The target is a DUF2635 domain-containing protein.

Target sequence: MLVKAAPNIKFPREDKPRNYIEQEPVDVPESAYYHRALLDGDLVPADAVTQAAPAPTAPSAPKPKADTASQASAD

Starting antibody Fv, with its heavy and light chains each numbered sequentially: VH: QVQLQESGPGLVKPSQTLSLTCTVSAYSLTRKFIWNWIRQHPGKGLEWIGYINRSGVIYYNPSLKSRVTISRDTSKNQFSLKLSSVTAADTAVYYCARLDTQTGFDSWGQGTTLTVSS VL: DIQMTQSPSSLSASVGDRVTITCRASQNIDDVLAWYQQKPGKVPKPLIYSASKLESGVPSRFSGSGSGTDFTLTISSLQPEDVATYFCHQFLYESFTFGAGTKLELK

Predicted structure:
Amino acid sequence: MLVKAAPNIKFPREDKPRNYIEQEPVDVPESAYYHRALLDGDLVPADAVTQAAPAPTAPSAPKPKADTASQASAD
Amino acid sequence: QVQLQESGPGLVKPSQTLSLTCTVSAYSLTRKFIWNWIRQHPGKGLEWIGYINRSGVIYYNPSLKSRVTISRDTSKNQFSLKLSSVTAADTAVYYCARLDTQTGFDSWGQGTTLTVSS
Amino acid sequence: DIQMTQSPSSLSASVGDRVTITCRASQNIDDVLAWYQQKPGKVPKPLIYSASKLESGVPSRFSGSGSGTDFTLTISSLQPEDVATYFCHQFLYESFTFGAGTKLELK
């Protein structure tokens, strides 16, 4: 699926966590990792119109793939 | 503690547009989480209508997409639902709810009953 | 769109009984499934997330299991306060779906 990061977001790739998805669209697998990023609004569909997101924070980026229940209080 | 409250009319005539607003307190709707509209018909289960996330991206239930508009007003910390061309089949309790992508729905409004009647 | 088939639609059980409720997804949703309890006149309350993880404050008689397409909610010893309707919910994909619900009553 073709995605890009929300404005002012650098989102780490699942396969290469030191490589970031930014404003240029990239094709990513349909995995739980990337679907969750779309739901959260850290990534957007490549054709989406968005407002600037809050400044990047650690809670948005570093998620365990399989078990993420503890992320609810990042704010 | 985050609080969500639905507001809108209790009664709407057929063919009109339903307009509901969810006011969110104690948490900014642009900071995190997924902000949903859900309805429950009398004696029935839950039907997801749509959501808006912190980036303003909106997703709709495909079965309702032609009649639904979700929007937000970030200065008032509110998000809204418009459902056009209502019929008696749209009679339900309407909820706004917050979803955490890790744990699911963690906060619900009290619900507001909409009746579609002549 | 992912269909969530929940069964049974209703059941009656006695206090102390083991109760099992199932949800089946039409395609793989990993473990991205939650269970909710809704008592009459109340909003839904979260019970289980990630298919098997118990929400804070939920009694240990509740448990969840499964991954992929087949999921189960179990009440090991039914209590009178467990009379409610139970729903599953998938949220792996951007189009959320609920199970139709299971109405649990006392005999």

All structures here are computed, and every effect on binding is judged from those models rather than measured.

The first step is light K53T, in CDR-L2, where the lysine has no steady contact with the target. The binder with this edit is predicted to be comparable to the starting design. Threonine makes no steady contact either, so the charge here seems to matter little, and K53 stays.

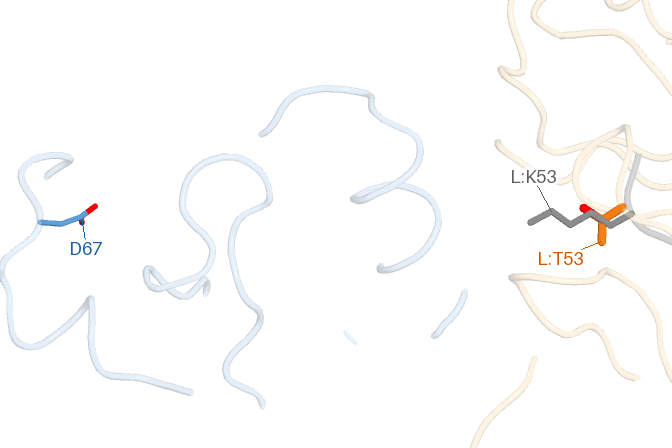
Light K53T near target D67, with the old side chain in gray, the new one in orange and the target in blue. Here and below, any dashes link polar atoms that lie close in one sampled model; the text goes by what most predictions agree on, which may be fewer bonds.

Heavy F33Y adds a hydroxyl to a CDR-H1 ring that has no lasting hold on the target. With it, the binder is expected to bind about as tightly. The pose shifts, but the tyrosine finds no steady partner, and the edit is set aside.

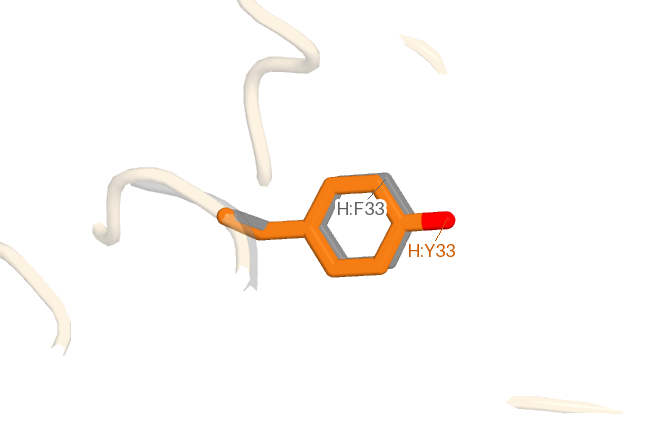
Heavy F33Y, with the old binder laid onto the new pose and no target residue close enough to draw.

Heavy N53S shortens a CDR-H2 asparagine that hydrogen-bonds to the backbone of target L38 and L39 and rests against D40. Were the binder to take it on, the predicted result would be a loss of binding. Serine only grazes target L39 and D40, and the binder adopts a different pose. The small hydroxyl probably cannot reach the backbone at the end of the target's helix as the amide does. N53 stays.

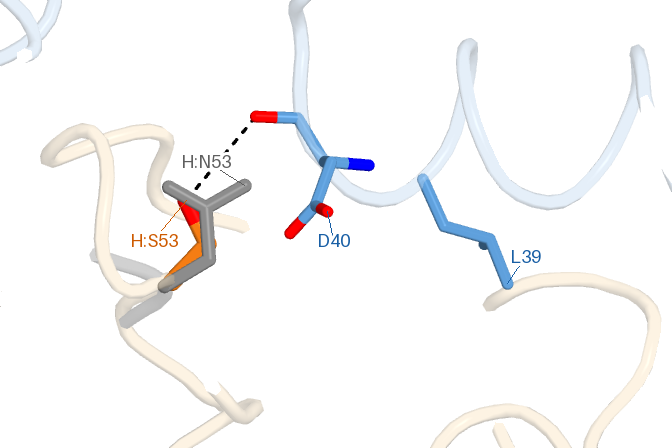
Heavy N53S beside target L39 and D40, with the old binder laid onto the new pose.

Heavy K32V replaces a CDR-H1 lysine that makes no steady target contact. In this variant, modelled recognition of the target is poorer than in the working design. Valine brushes target D40, and as the pose shifts, heavy T101 loses its packing on target R36 and light E94 its packing on target L39. The lysine may help indirectly, by shaping its loop or complementing nearby acidic target residues, so it is retained.

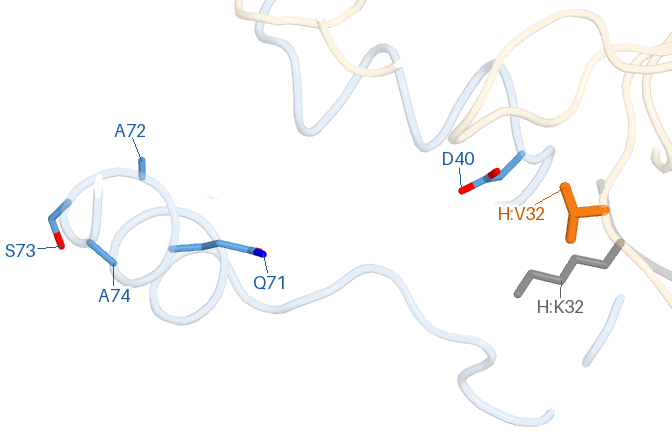
Heavy K32V with target D40 and Q71 to A74.

Next comes light Y49F, which takes the hydroxyl off a framework tyrosine with no regular target partner. The predicted call is that it does little to binding. Phenylalanine has no such partner either. The shifted pose lets heavy V57 pack on target P45, without evident benefit, and the edit is not kept.

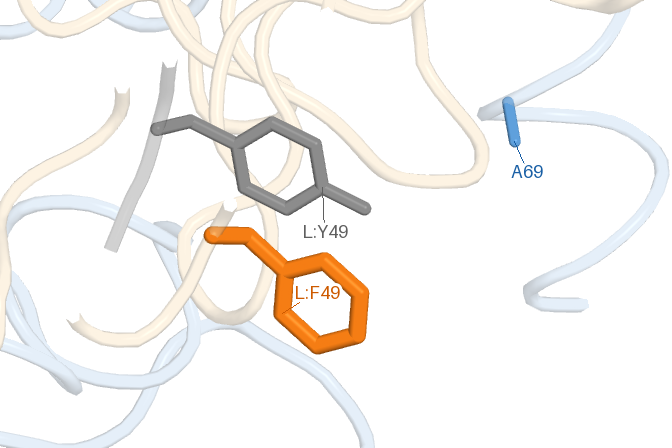
Light Y49F near target A69.

Heavy R54Q removes the charge from a CDR-H2 arginine that forms a salt bridge with target D42 and a hydrogen bond to the backbone of target D40. Its computed effect on binding is unfavorable. Glutamine keeps the backbone bond but cannot form the salt bridge. In the shifted pose, heavy R72 gains a bond to the backbone of target Q51 and light L92 packs on target R36. However, heavy N53 loses its bond to target L39, and heavy T101 and light E94 each lose some packing. The charge pair probably anchors this loop, and R54 stays.

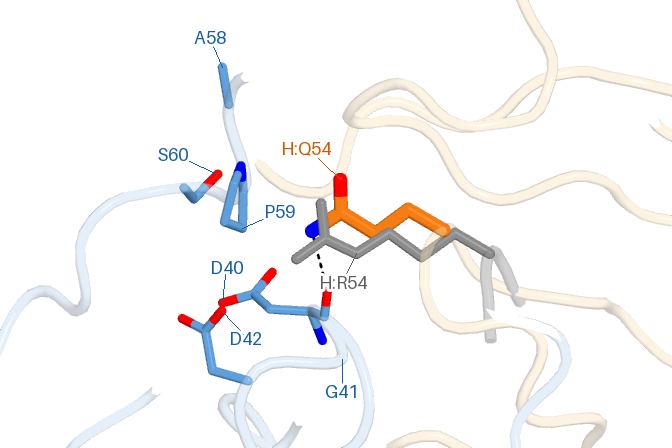
Heavy R54Q with target D40 to D42 and A58 to S60.

Heavy T101S removes a methyl group in CDR-H3. The threonine packs on target R36, L39 and D40, and hydrogen-bonds to D40 and, through backbone, to R36. The edited binder is predicted to be stronger than the working design. Serine preserves both hydrogen bonds and gives up only the packing on target D40. No added contact explains the gain, though the smaller residue may let the loop settle more comfortably as the pose shifts. Heavy S101 joins the working design.

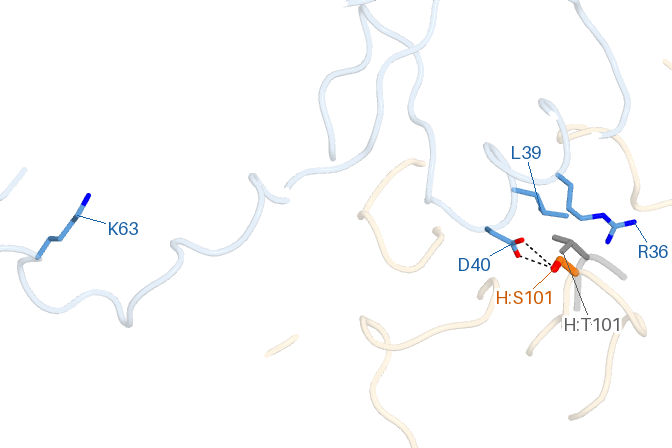
Heavy T101S with target R36, L39, D40 and K63.

Light D30T changes a CDR-L1 aspartate that just grazes target A32. With this edit, the binder is expected to bind about as tightly as before. The pose moves, but threonine makes the same faint contact, suggesting that this edge position contributes little. The aspartate remains.

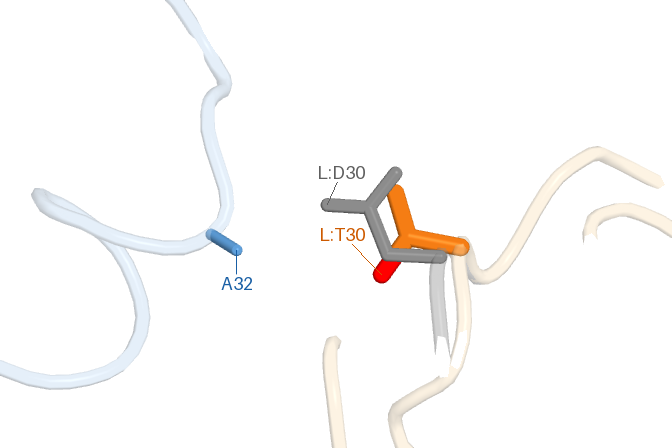
Light D30T beside target A32, with the old binder laid onto the new pose.

Heavy I58V trims a CDR-H2 isoleucine that lacks steady target contacts. Were the binder to adopt it, the models suggest no real change in binding. Valine packs on target A72 in a shifted pose, but this small contact outside the main site apparently adds little. It is not carried forward.

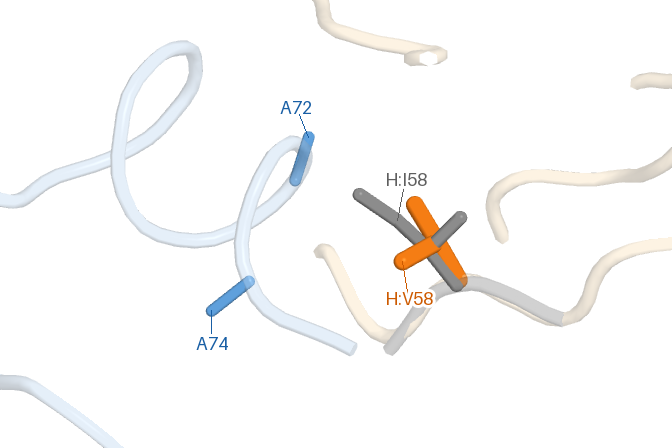
Heavy I58V with target A72 and A74, the old binder laid onto the new pose.

Heavy Y59F removes the hydroxyl from a CDR-H2 tyrosine in slight contact with target P45. Predicted recognition in this variant is about equal to that of the working design. The pose shifts and phenylalanine packs on the proline. Aromatic rings often pair well with proline, but here the closer contact brings no clear return, and Y59 stays.

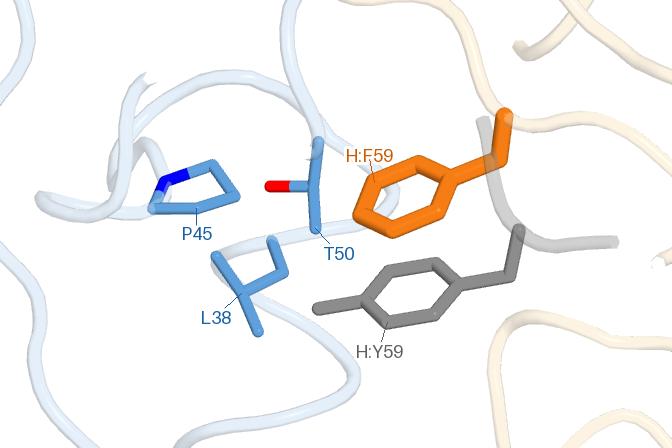
Heavy Y59F with target L38, P45 and T50.

Heavy Y51E puts an acid in place of a CDR-H2 ring that packs on target L39. The computed call is that binding is essentially unaffected. Glutamate hardly reaches the leucine in the shifted pose. The ring may be dispensable because several other binder residues also surround target L39. With nothing gained, the tyrosine is kept.

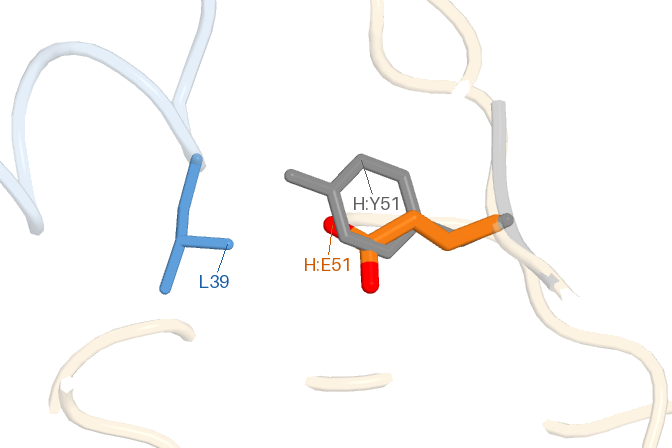
Heavy Y51E beside target L39, with the old binder laid onto the new pose.

Light F96H alters a CDR-L3 ring that also rests on target L39. Its predicted effect on binding is neutral. Histidine still packs on the leucine after a shift in pose, so a smaller, more polar ring seems able to do the same job. The working design keeps F96.

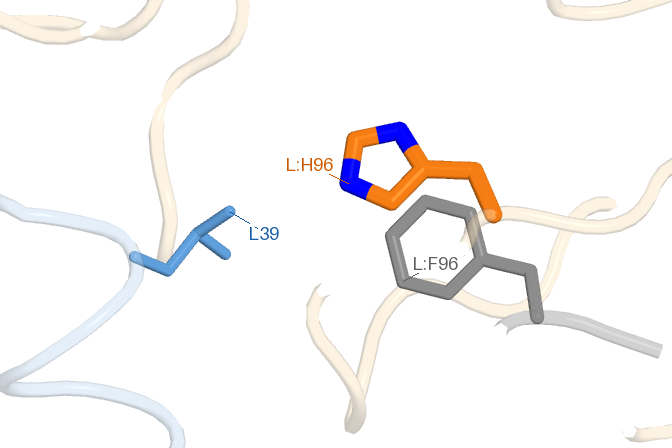
Light F96H beside target L39.

Heavy N53S is now tried alongside heavy S101, with the asparagine again bonded to the backbone of target L38 and L39. This binder is predicted to be weaker than the working design. Serine merely brushes target L39 and G41. As the pose shifts, heavy Y59 packs on target P45, but heavy S101 loses its backbone bond to target R36 and light E94 its packing on target L38. The same result in two backgrounds suggests that the amide's bonds help position the wider interface, and N53 again stays.

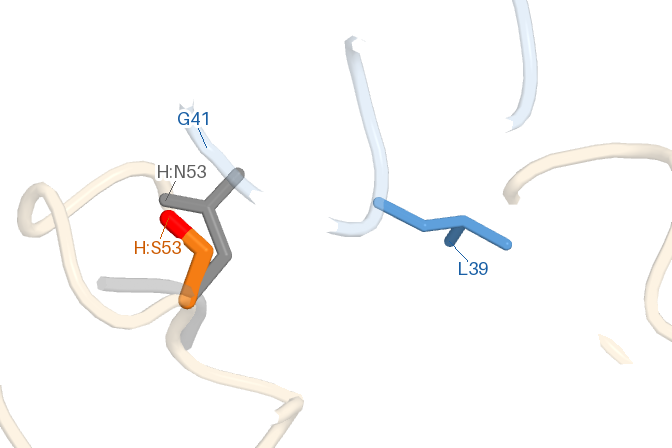
Heavy N53S beside target L39 and G41, with the old binder laid onto the new pose.

Light L92F enlarges a CDR-L3 leucine that packs only on target A32. With this edit, the binder is expected to bind more tightly. In a shifted pose, phenylalanine covers target S31, A32 and H35. A broad, flat ring probably suits the start of this helix, where small side chains leave room for it to lie close. Light F92 is carried forward.

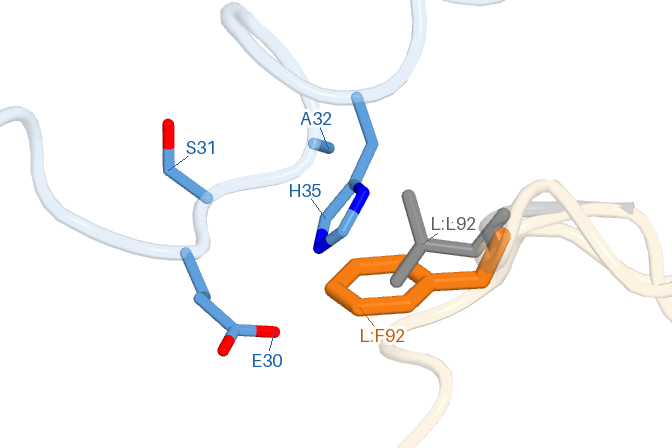
Light L92F with target E30, S31, A32 and H35, the old binder laid onto the new pose.

Heavy Y59H returns to the tyrosine that lightly touches target P45. Were the binder to take it on, predicted binding would be much the same. The pose shifts, and histidine has no steady target contact. Since neither more packing with phenylalanine nor less with histidine makes a clear difference, this position looks peripheral. Y59 remains.

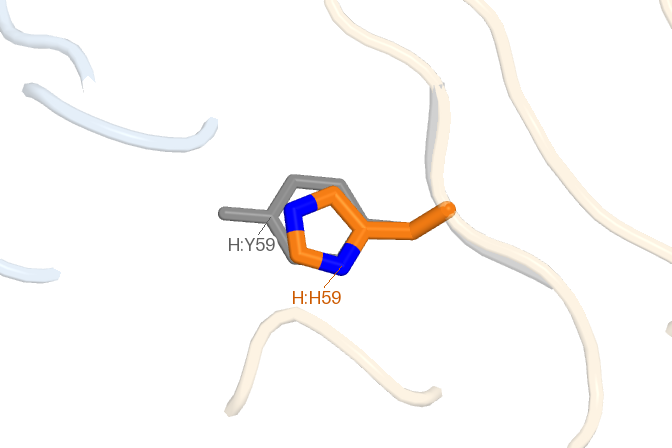
Heavy Y59H, with the old binder laid onto the new pose and no target residue within drawing range.

Light Y93N replaces a CDR-L3 tyrosine that packs on target H35. In this variant, modelled recognition is improved over the working design. Asparagine still packs on the histidine, while the pose shifts and heavy S101 stops packing on target R36. These contacts do not explain the gain, although a compact residue may fit better beside the new ring at light 92. Light N93 enters the working design.

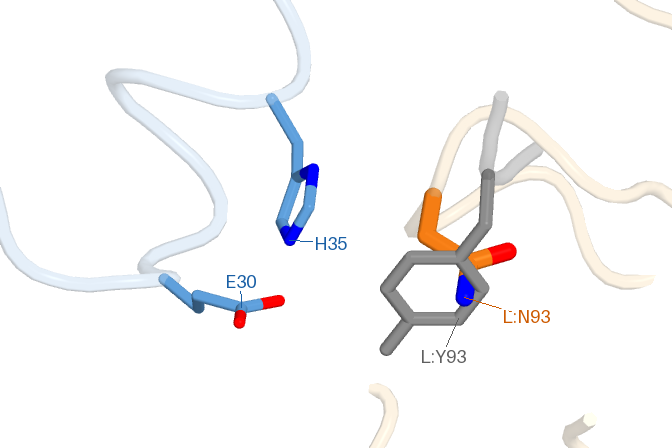
Light Y93N with target E30 and H35.

Light E94D shortens a CDR-L3 glutamate that hydrogen-bonds to target H35 and packs on H35, L38 and L39. The predicted call is that it reduces binding. The pose shifts, and aspartate keeps only a glancing contact with the histidine. The charge is the same, so length is the likely issue: glutamate's extra methylene lets it lie along the leucines while its carboxylate reaches the histidine. E94 stays.

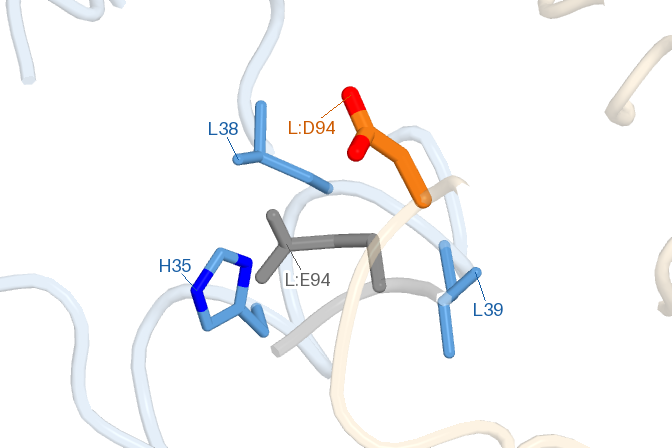
Light E94D with target H35, L38 and L39.

The best design overall combines heavy T101S with light L92F/Y93N. It is predicted to bind far better than the starting design, and its interface is modelled with confidence.

Final sequences: VH: QVQLQESGPGLVKPSQTLSLTCTVSAYSLTRKFIWNWIRQHPGKGLEWIGYINRSGVIYYNPSLKSRVTISRDTSKNQFSLKLSSVTAADTAVYYCARLDSQTGFDSWGQGTTLTVSS VL: DIQMTQSPSSLSASVGDRVTITCRASQNIDDVLAWYQQKPGKVPKPLIYSASKLESGVPSRFSGSGSGTDFTLTISSLQPEDVATYFCHQFFNESFTFGAGTKLELK

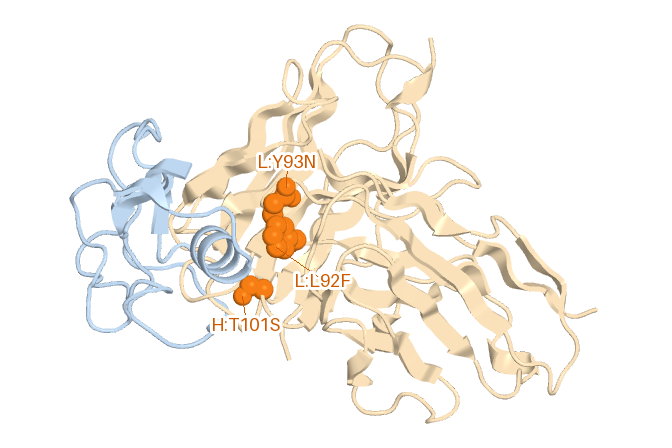
The whole final complex, with the target in pale blue, the binder in pale orange and the side chains that differ from the start as orange spheres.

The predictions favor a binder that covers the target's helical face from A32 to D40 and grips the loop after it. Target L39 is the hub, packed by heavy I34, Y51 and S101 and light E94 and F96. On the loop side, the models favor an amide at heavy 53 for the backbone of target L38 and L39, and a positive side chain at heavy 54 for target D42. Heavy S55 bonds to the backbone of target G41, heavy V57 packs on target V44 and heavy Q102 on target R36, though no edit tests these three.

Along the helix, the predictions favor a small hydroxyl side chain at heavy 101 for target D40, and an aromatic ring at light 92 over target S31, A32 and H35. Next to that ring they prefer a compact asparagine at light 93 and a full-length glutamate at light 94. They argue against shortening heavy N53 or light E94, neutralizing heavy R54, or exchanging heavy K32 for valine, even though that lysine has no steady contact. Extra packing at the margins, on target P45 or A72, brings no clear predicted gain.